User: The target is a helix-turn-helix DNA binding domain protein from Bclasvirinae.

Target sequence: MTITAADEPQVRSAPVQPTERCYGLGELIYAHRTYMGISQRAMAARLEFDRRDYQRIENGRNMCPVGFLTKVTELVDLFDATADALVDQARKAGGVTILIDTDPRWEWERNVAGRAAMFALTAEDQPRITLTSKQNPVDIRSPR

Starting minibinder: SEISDEVIEEKIEELVEMIEKQIPINALKEILKKMSKSELEKMLKMIEEKLKNPKSPSEQMALIVLKALVKKVLQ

Computed backbone of the complex, before any changes:
């Protein structure tokens, strides 16, 4: 949605993406991470950032670098796009089988799958999603 | 009669690696827009075949996103 400023009698919305280093973004960054449900370790690894420096940015002790919130937002965008694509696949193909691996390096992927599975459980058409794991095979909603 | 499967296969592998390295979605769309419709249609069929037996959670996620992006560019 595009908002025009041609008729601007009121306070302008604050920009989401700052153009310089700043404090005050820790809670927003925390919200993005917890939305995806991943650990600080997984988040830092995904951002190719030192874990302790990430933790200090998130808890407000360090300034957020320029471009950092953009990378966080891009990761959430990919998270959402991937989960949506999995649900769409399930609808179009009559089901989808998603690989689950509990190795910590796949934490982001596991949470994408969880997001897709939870949507499928609550959707009115309940598209079929099957989770496959080397440790604990699970067929959400569908019998064999 | 058709564009080389090997060329399209190599392109798929390149794009999957880019997604796994978290290259922004908009950059991926710009790459796909430079491809012809016939290349994209062949790519889509090959992605669907690869999705029958993905090698890892990361590859499956990358292939499903790539499929969605190819479809969007084809619209």
């Amino acid at each position: 949605m595009t908002i025009t400023a041609a008729d601007e009698p009121q306070v302008r919305s604050a920009p989401v993406q700052p153009t310089e280093r700043c404090y005050g973004l820790g809670e927003l960054i925390y919200a993005h991470r917890t939305y995806m449900g991943i650990s600080q370790r997984a988040m830092a690894a995904r951002l190719e950032f030192d874990r302790r420096d990430y933790q200090r940015i998130e808890n407000g002790r360090n300034m957020c670098p320029v471009g950092f919130l953009t990378k966080v937002t891009e990761l959430v965008d990919l998270f959402d796009a991937t989960a949506d694509a999995l649900v769409d696949q399930a609808r179009k193909a009559g089901g989808v089988t998603i690989l689950i691996d509990t190795d910590p390096r796949w934490e982001w992927e596991r949470n994408v799958a969880g997001r897709a599975a939870m949507f499928a459980l609550t959707a009115e058409d309940q598209p079929r999603i099957t989770l496959t794991s080397k440790q604990n095979p699970v067929d959400i909603r569908s019998p064999r | 009669s058709e564009i080389s499967d090997e060329v399209i296969e190599e392109k798929i592998e390149e794009l999957v690696e880019m997604i796994e390295k978290q290259i922004p979605i908009n950059a991926l769309k710009e790459i796909l827009k430079k491809m012809s419709k016939s290349e994209l249609e062949k790519m889509l069929k090959m992605i669907e075949e690869k999705l029958k037996n993905p090698k890892s959670p990361s590859e499956q996620m990358a292939l499903i996103v790539l499929k969605a992006l190819v479809k969007k560019v084809l619209q």

Model: All structures here are computed, and each substitution's effect is inferred from a model's assessment of the interface, not measured.

User: What does Gln22→Asp/Ile25→Thr do to the binder?

Model: Predicted binding is much weaker. In the parent sequence, loop residue Gln22 hydrogen bonds to the target's Arg46 and rests against Leu75, while Ile25 grazes Leu78 and its neighbors. The variant cannot be placed reliably. Shorter, more polar side chains may suit these leucines poorly, but the two effects can't be separated.

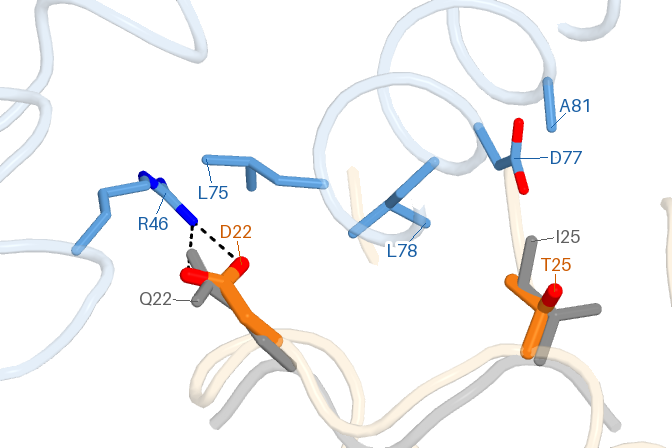
Gln22→Asp/Ile25→Thr near Arg46, Leu75 and Leu78, with old side chains gray, new ones orange and target residues blue. In every panel, a dashed line is a polar contact in that particular model; the description keeps to bonds found in a majority of the models.

User: And Met61→Leu/Leu69→Ile, in the fourth helix?

Model: By the model, this variant is far less likely to bind. Met61 lies among the target's Thr82, Leu86, Glu109, Val112 and Ala113. Leucine keeps these neighbors except Ala113, and the binder's Gln60 loses its hydrogen bond to the backbone of target Thr97. Position 69 has no lasting contact either way, so the contacts only partly explain the drop.

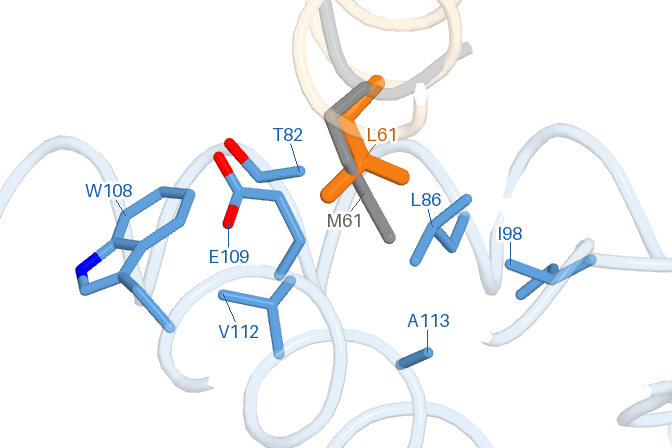
Met61→Leu among the target's Leu86, Val112 and Ala113.

User: What about Pro24→Ala/Met61→Asn?

Model: Predicted binding falls sharply, and no dependable pose emerges. Pro24 rests on the target's Glu74 in the parent sequence and may stiffen its own loop. Asparagine at 61 would bring a short polar group into a largely nonpolar pocket. Either change could be responsible.

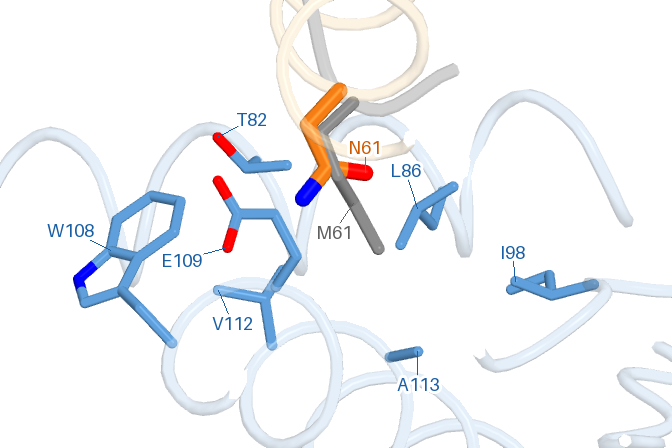
Met61→Asn near the target's Thr82, Leu86 and Val112.

User: How does Gln22→Trp/Ala68→Glu fare?

Model: It is less likely to bind, by the model. Trp22 lies against the target's Arg46, Leu75 and Leu78 but gives up glutamine's hydrogen bonds. Glu68 presses on target Ala85, which alanine only brushed, and brings its negative charge near target Asp88. Lost bonds and repulsion may outweigh the extra packing.

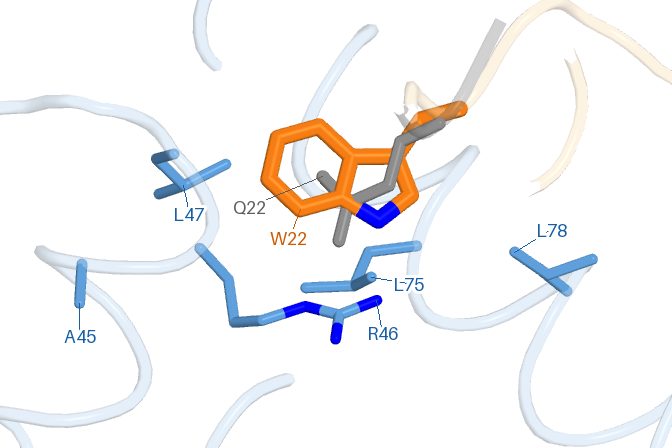
Gln22→Trp beside the target's Arg46, Leu75 and Leu78.

User: What happens with Pro54→Tyr/Val65→Pro?

Model: The model predicts much weaker binding and settles on no clear arrangement. Loop residue Pro54 only skims the target's Leu99, whereas Val65 sits against Leu78 and Thr82. Proline lacks the backbone hydrogen a helix needs, so Pro65 may distort the fourth helix, though Tyr54 could contribute.

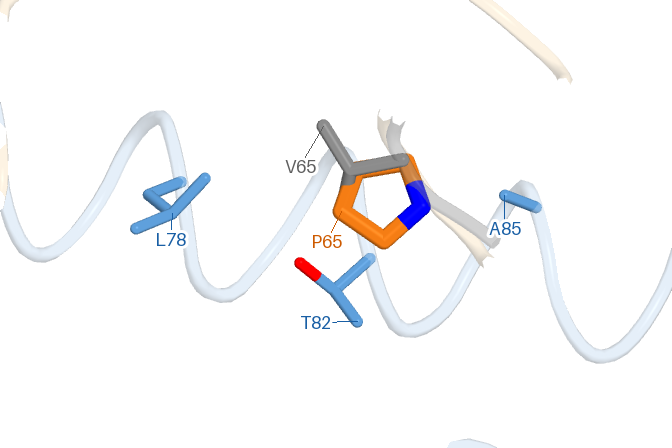
Val65→Pro, laid onto the earlier pose, near the target's Leu78 and Thr82.

User: And Ser58→Gln/Ile64→Tyr?

Model: Predicted binding is about the same. Gln58 touches the target's Trp106, as serine does, and Tyr64 keeps Leu86 and Gln89 but leaves Ala85. Some contacts elsewhere go, including binder Gln60's bond to Thr97. There seems to be room for larger side chains, without any net gain.

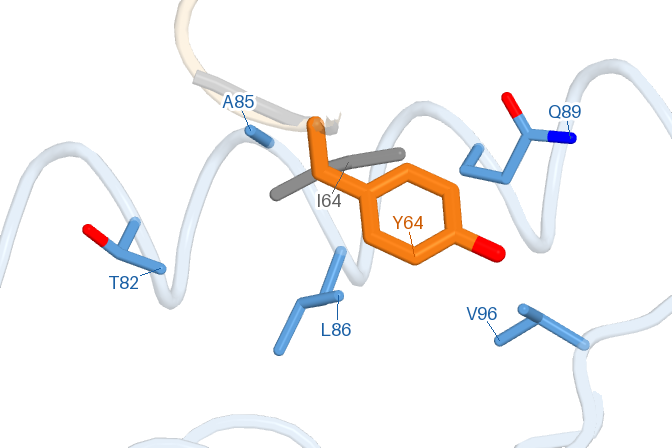
Ile64→Tyr near the target's Ala85, Leu86 and Gln89.

User: What does Gln22→Ala/Met61→Leu give?

Model: The likelihood of binding hardly moves in the model. Ala22 trades the target's Arg46 for nonpolar contact with Leu75 and Leu78, and the backbone of binder Glu20 bonds to Arg46 instead. Leu61 again misses Ala113. Leucine is therefore tolerable here: either Ile69 contributed to the earlier drop, or Ala22 compensates now.

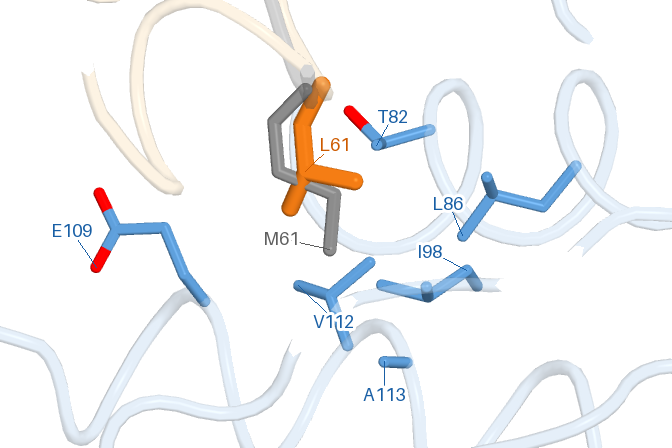
Met61→Leu near the target's Thr82, Leu86 and Val112.

User: What about Pro24→Leu alone?

Model: The variant is far less likely to bind, by the model. Proline's contact with the target's Glu74 gives way to no reliable pose at all. This time the effect belongs to position 24. Proline restricts the backbone, so it may hold the loop in a shape this pose needs.

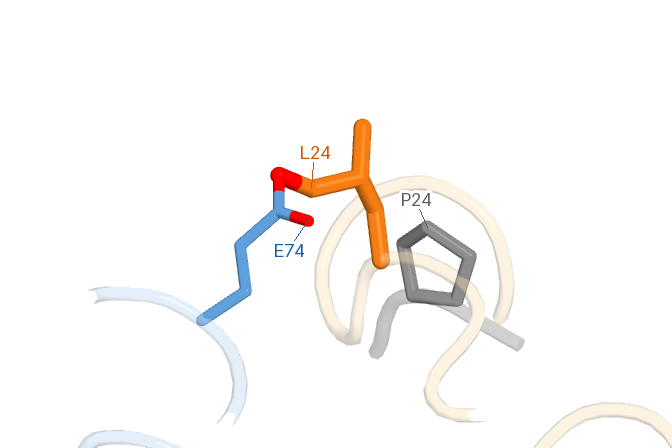
Pro24→Leu beside the target's Glu74.

User: How about Asn26→Ala/Ser58→Asp?

Model: Predicted binding is stronger, and this becomes the parent sequence. Neither new residue holds a steady contact, and position 58 leaves the target's Trp106, so local contacts don't explain the gain. The whole binder shifts: Gln22 swaps its bonds to target Arg46 for one to the backbone of Arg105, and Pro24 moves from target Glu74 to target Glu48.

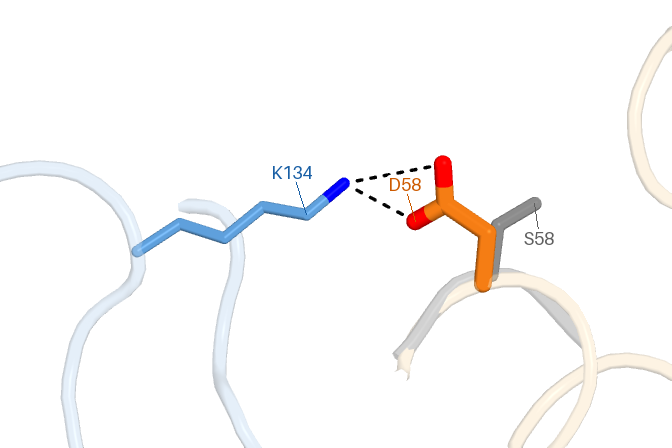
Ser58→Asp near the target's Lys134, with the old binder laid onto the new pose.

User: From there, what does Ala68→Met/Lys72→Ser do?

Model: It weakens predicted binding greatly, leaving the binder's position uncertain. In the parent sequence, Ala68 fits against the target's Ala81 and Thr82, and Lys72 lies along Asp77, Leu78 and Ala81. Methionine may crowd the target helix, while serine may be too short to reach it.

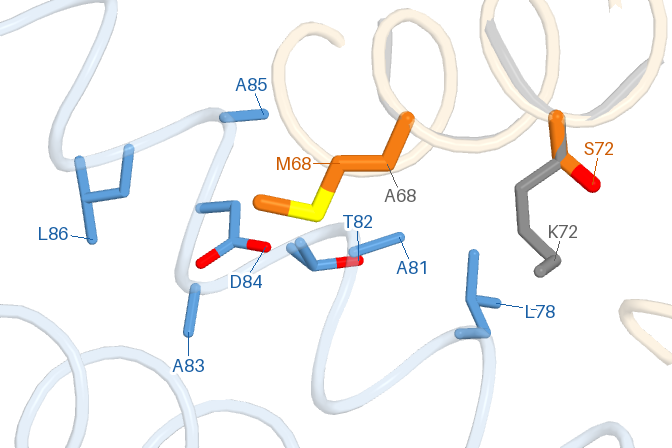
Ala68→Met/Lys72→Ser, laid onto the earlier pose, near the target's Leu78, Ala81 and Thr82.

User: And Val65→Met?

Model: The model rates it less likely to bind. Valine lightly touches the target's Leu78, Thr82 and Trp108, and methionine sits more firmly on the latter two. However, binder Gln60 loses both its bond to Thr97 and its contact with Ile98. The longer side chain may ease the helix away from that target strand.

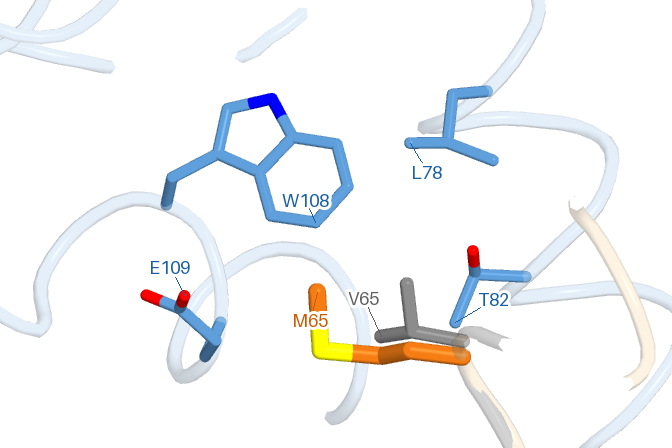
Val65→Met near the target's Thr82 and Trp108.

User: What comes of Ile25→Val/Pro57→Ala?

Model: This variant is more likely to bind, by the model, and both substitutions carry forward. Val25 keeps the target's Leu78 but releases Leu75, and Ala57 stays on Leu99. The binder's Ile19 and Glu20 now reach target Trp106, and Gln22 settles against Arg105. Smaller side chains may allow this fit, though neither can be credited alone.

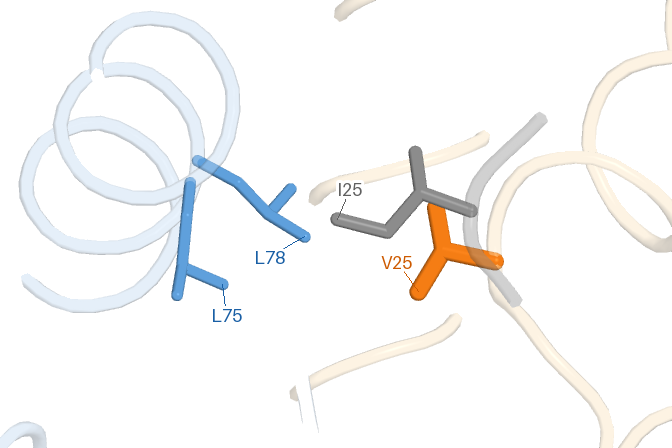
Ile25→Val beside the target's Leu75 and Leu78.

User: What about Pro24→Leu/Lys72→Gln?

Model: Predicted binding is essentially unchanged, so the parent sequence stays. Leu24 lies on the target's Glu48 and Gln72 on Ala81, like the residues they replace. Binder Ala68 regains Ala81, while the recently gained contacts with Trp106 and Arg105 disappear. Leu24 was very costly before, so the need for proline may depend on the pose or the accompanying substitutions.

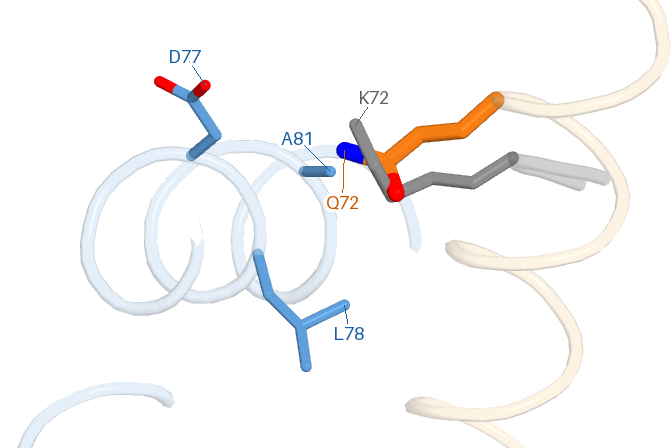
Lys72→Gln near the target's Asp77, Leu78 and Ala81.

User: How does Val65→Thr/Lys67→Gly do?

Model: Binding is predicted to be far weaker. Thr65 hydrogen bonds to the target's Glu109, which valine simply touches. Gly67, though, loses lysine's salt bridge with target Asp88, its bond to Gln89 and its contact with Ala85. Glycine also tends to destabilize helices, making it the likelier cause, though it is not tested alone.

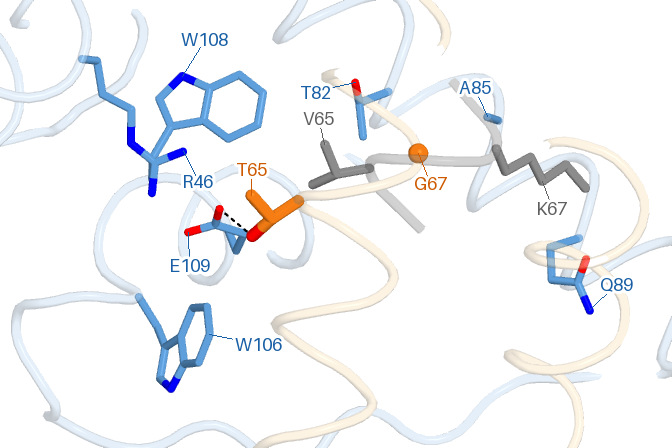
Val65→Thr/Lys67→Gly near the target's Ala85, Gln89 and Glu109.

User: And Asp58→Gln/Lys72→Gln?

Model: The model finds this more likely to bind, making it the new parent sequence. Asp58 by now interacts with the target's Arg105 and Trp106, but sits near the like-charged Asp101. Neutral Gln58 hydrogen bonds to Asp101 and still touches Trp106, while Gln72 stays on Ala81. Replacing repulsion with a bond plausibly helps, although Gln72 may share the credit.

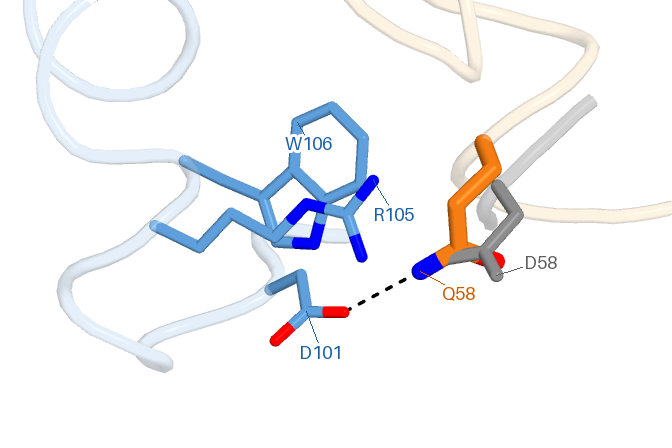
Asp58→Gln among the target's Asp101, Arg105 and Trp106.

User: What does Gln60→His/Ala68→Tyr do?

Model: Predicted binding weakens greatly. His60 still touches the target's Ile98 but bonds to Gln89 in place of the Thr97 backbone. Tyr68 keeps target Ala81 and trades Thr82 for Leu78. The pose shifts, and the binder's Glu48 loses its contacts with Gln89 and Lys92. Bulk at 68 and the lost strand bond are both plausible causes.

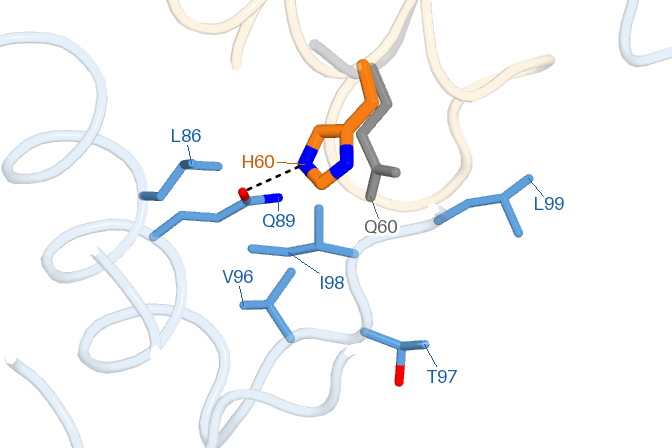
Gln60→His near the target's Gln89, Thr97 and Ile98.

User: What about Glu48→Ser/Met61→Arg?

Model: By the model, the binder becomes much less likely to bind. Ser48, in its third helix, keeps a backbone bond to the target's Gln89 but loses the salt bridge with Lys92. Arg61 forms a salt bridge with target Asp101, while binder Gln58 loses both Asp101 and Trp106. Arginine may simply displace a useful neighbor.

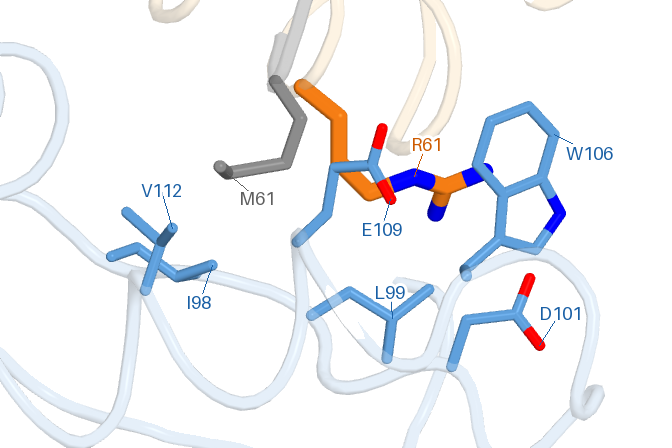
Met61→Arg near the target's Asp101, Trp106 and Glu109.

User: And Glu48→Asp/Glu59→Asp?

Model: Predicted binding is weaker. Asp48 retains the salt bridge with the target's Lys92, but loses its packing there and the backbone bond to Gln89. Position 59 has no stable contact either way, and binder Gln60 and Lys67 shed some packing. Glutamate's reach may matter, as may aspartate's poorer fit to helices.

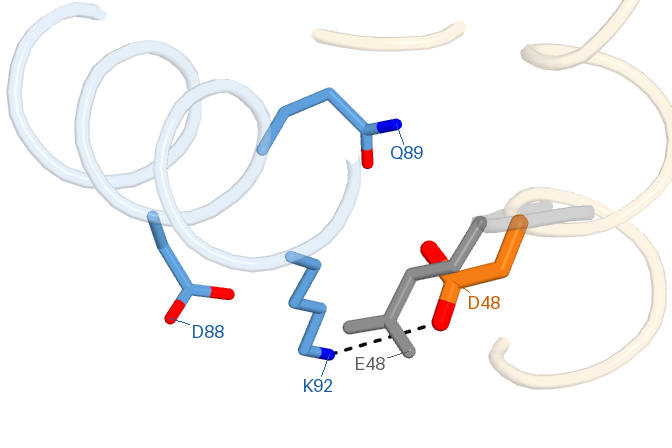
Glu48→Asp near the target's Asp88, Gln89 and Lys92.

User: What does Gln22→His give?

Model: Predicted binding strengthens, and the substitution is kept. Glutamine touches the target's Arg46 and bonds to the Arg105 backbone. Histidine hydrogen bonds to Arg46 and Glu109 and nestles against Arg46, Arg105 and Trp106, while binder Met61 gains Val112. A flat ring that can both donate and accept hydrogen bonds seems well suited to this mixed site.

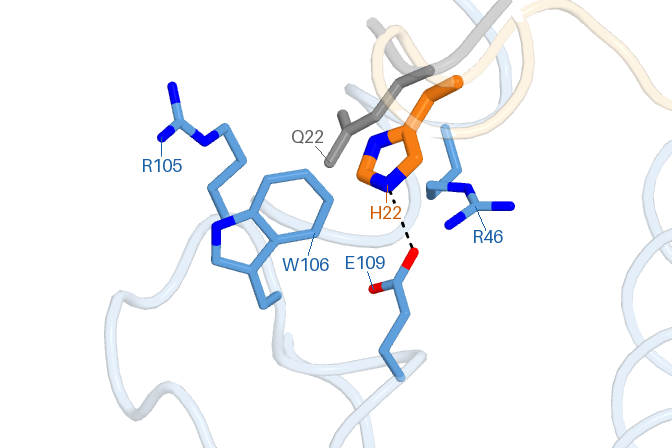
Gln22→His among the target's Arg46, Arg105, Trp106 and Glu109.

User: Which design comes out best, and what does this target want from a binder?

Model: The His22 variant is best, with a confidently modelled interface and much stronger predicted binding than the start. It carries Gln22→His/Ile25→Val/Asn26→Ala/Pro57→Ala/Ser58→Gln/Lys72→Gln.

Final sequence: SEISDEVIEEKIEELVEMIEKHIPVAALKEILKKMSKSELEKMLKMIEEKLKNPKSAQEQMALIVLKALVKQVLQ

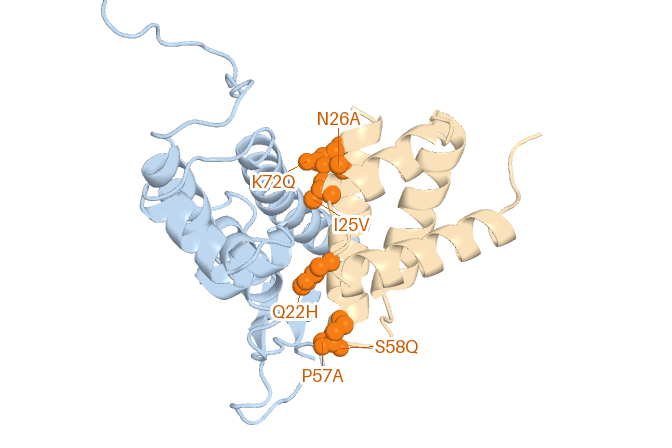
The final complex, with the target pale blue, the binder pale orange and side chains that differ from the start as orange spheres.

The predictions favor a binder whose fourth helix carries most of the interface, with modestly sized nonpolar residues at its center: Met61 against the target's Glu109 and Val112, Ile64 against Ala85 and Leu86, Val65 against Leu78 and Trp108, and a small Ala68 against Ala81 and Thr82. Binder Val25 and Ala57 add contacts with the target's Leu78 and Leu99.

Around these, they favor polar side chains with the right reach. Neutral Gln58 bonds to the target's Asp101, Gln60 to its Thr97 backbone, and His22 to its Arg46 and Glu109. The binder's Lys67 and Lys71 pair with target Asp88, and its Glu48 with target Lys92.

They disfavor methionine at 65 and, in the starting pose, leucine at 24. On the less certain evidence of paired substitutions, they also argue against bulk or negative charge at 68, asparagine or arginine at 61, shortening Glu48, and proline or glycine in the middle of the fourth helix.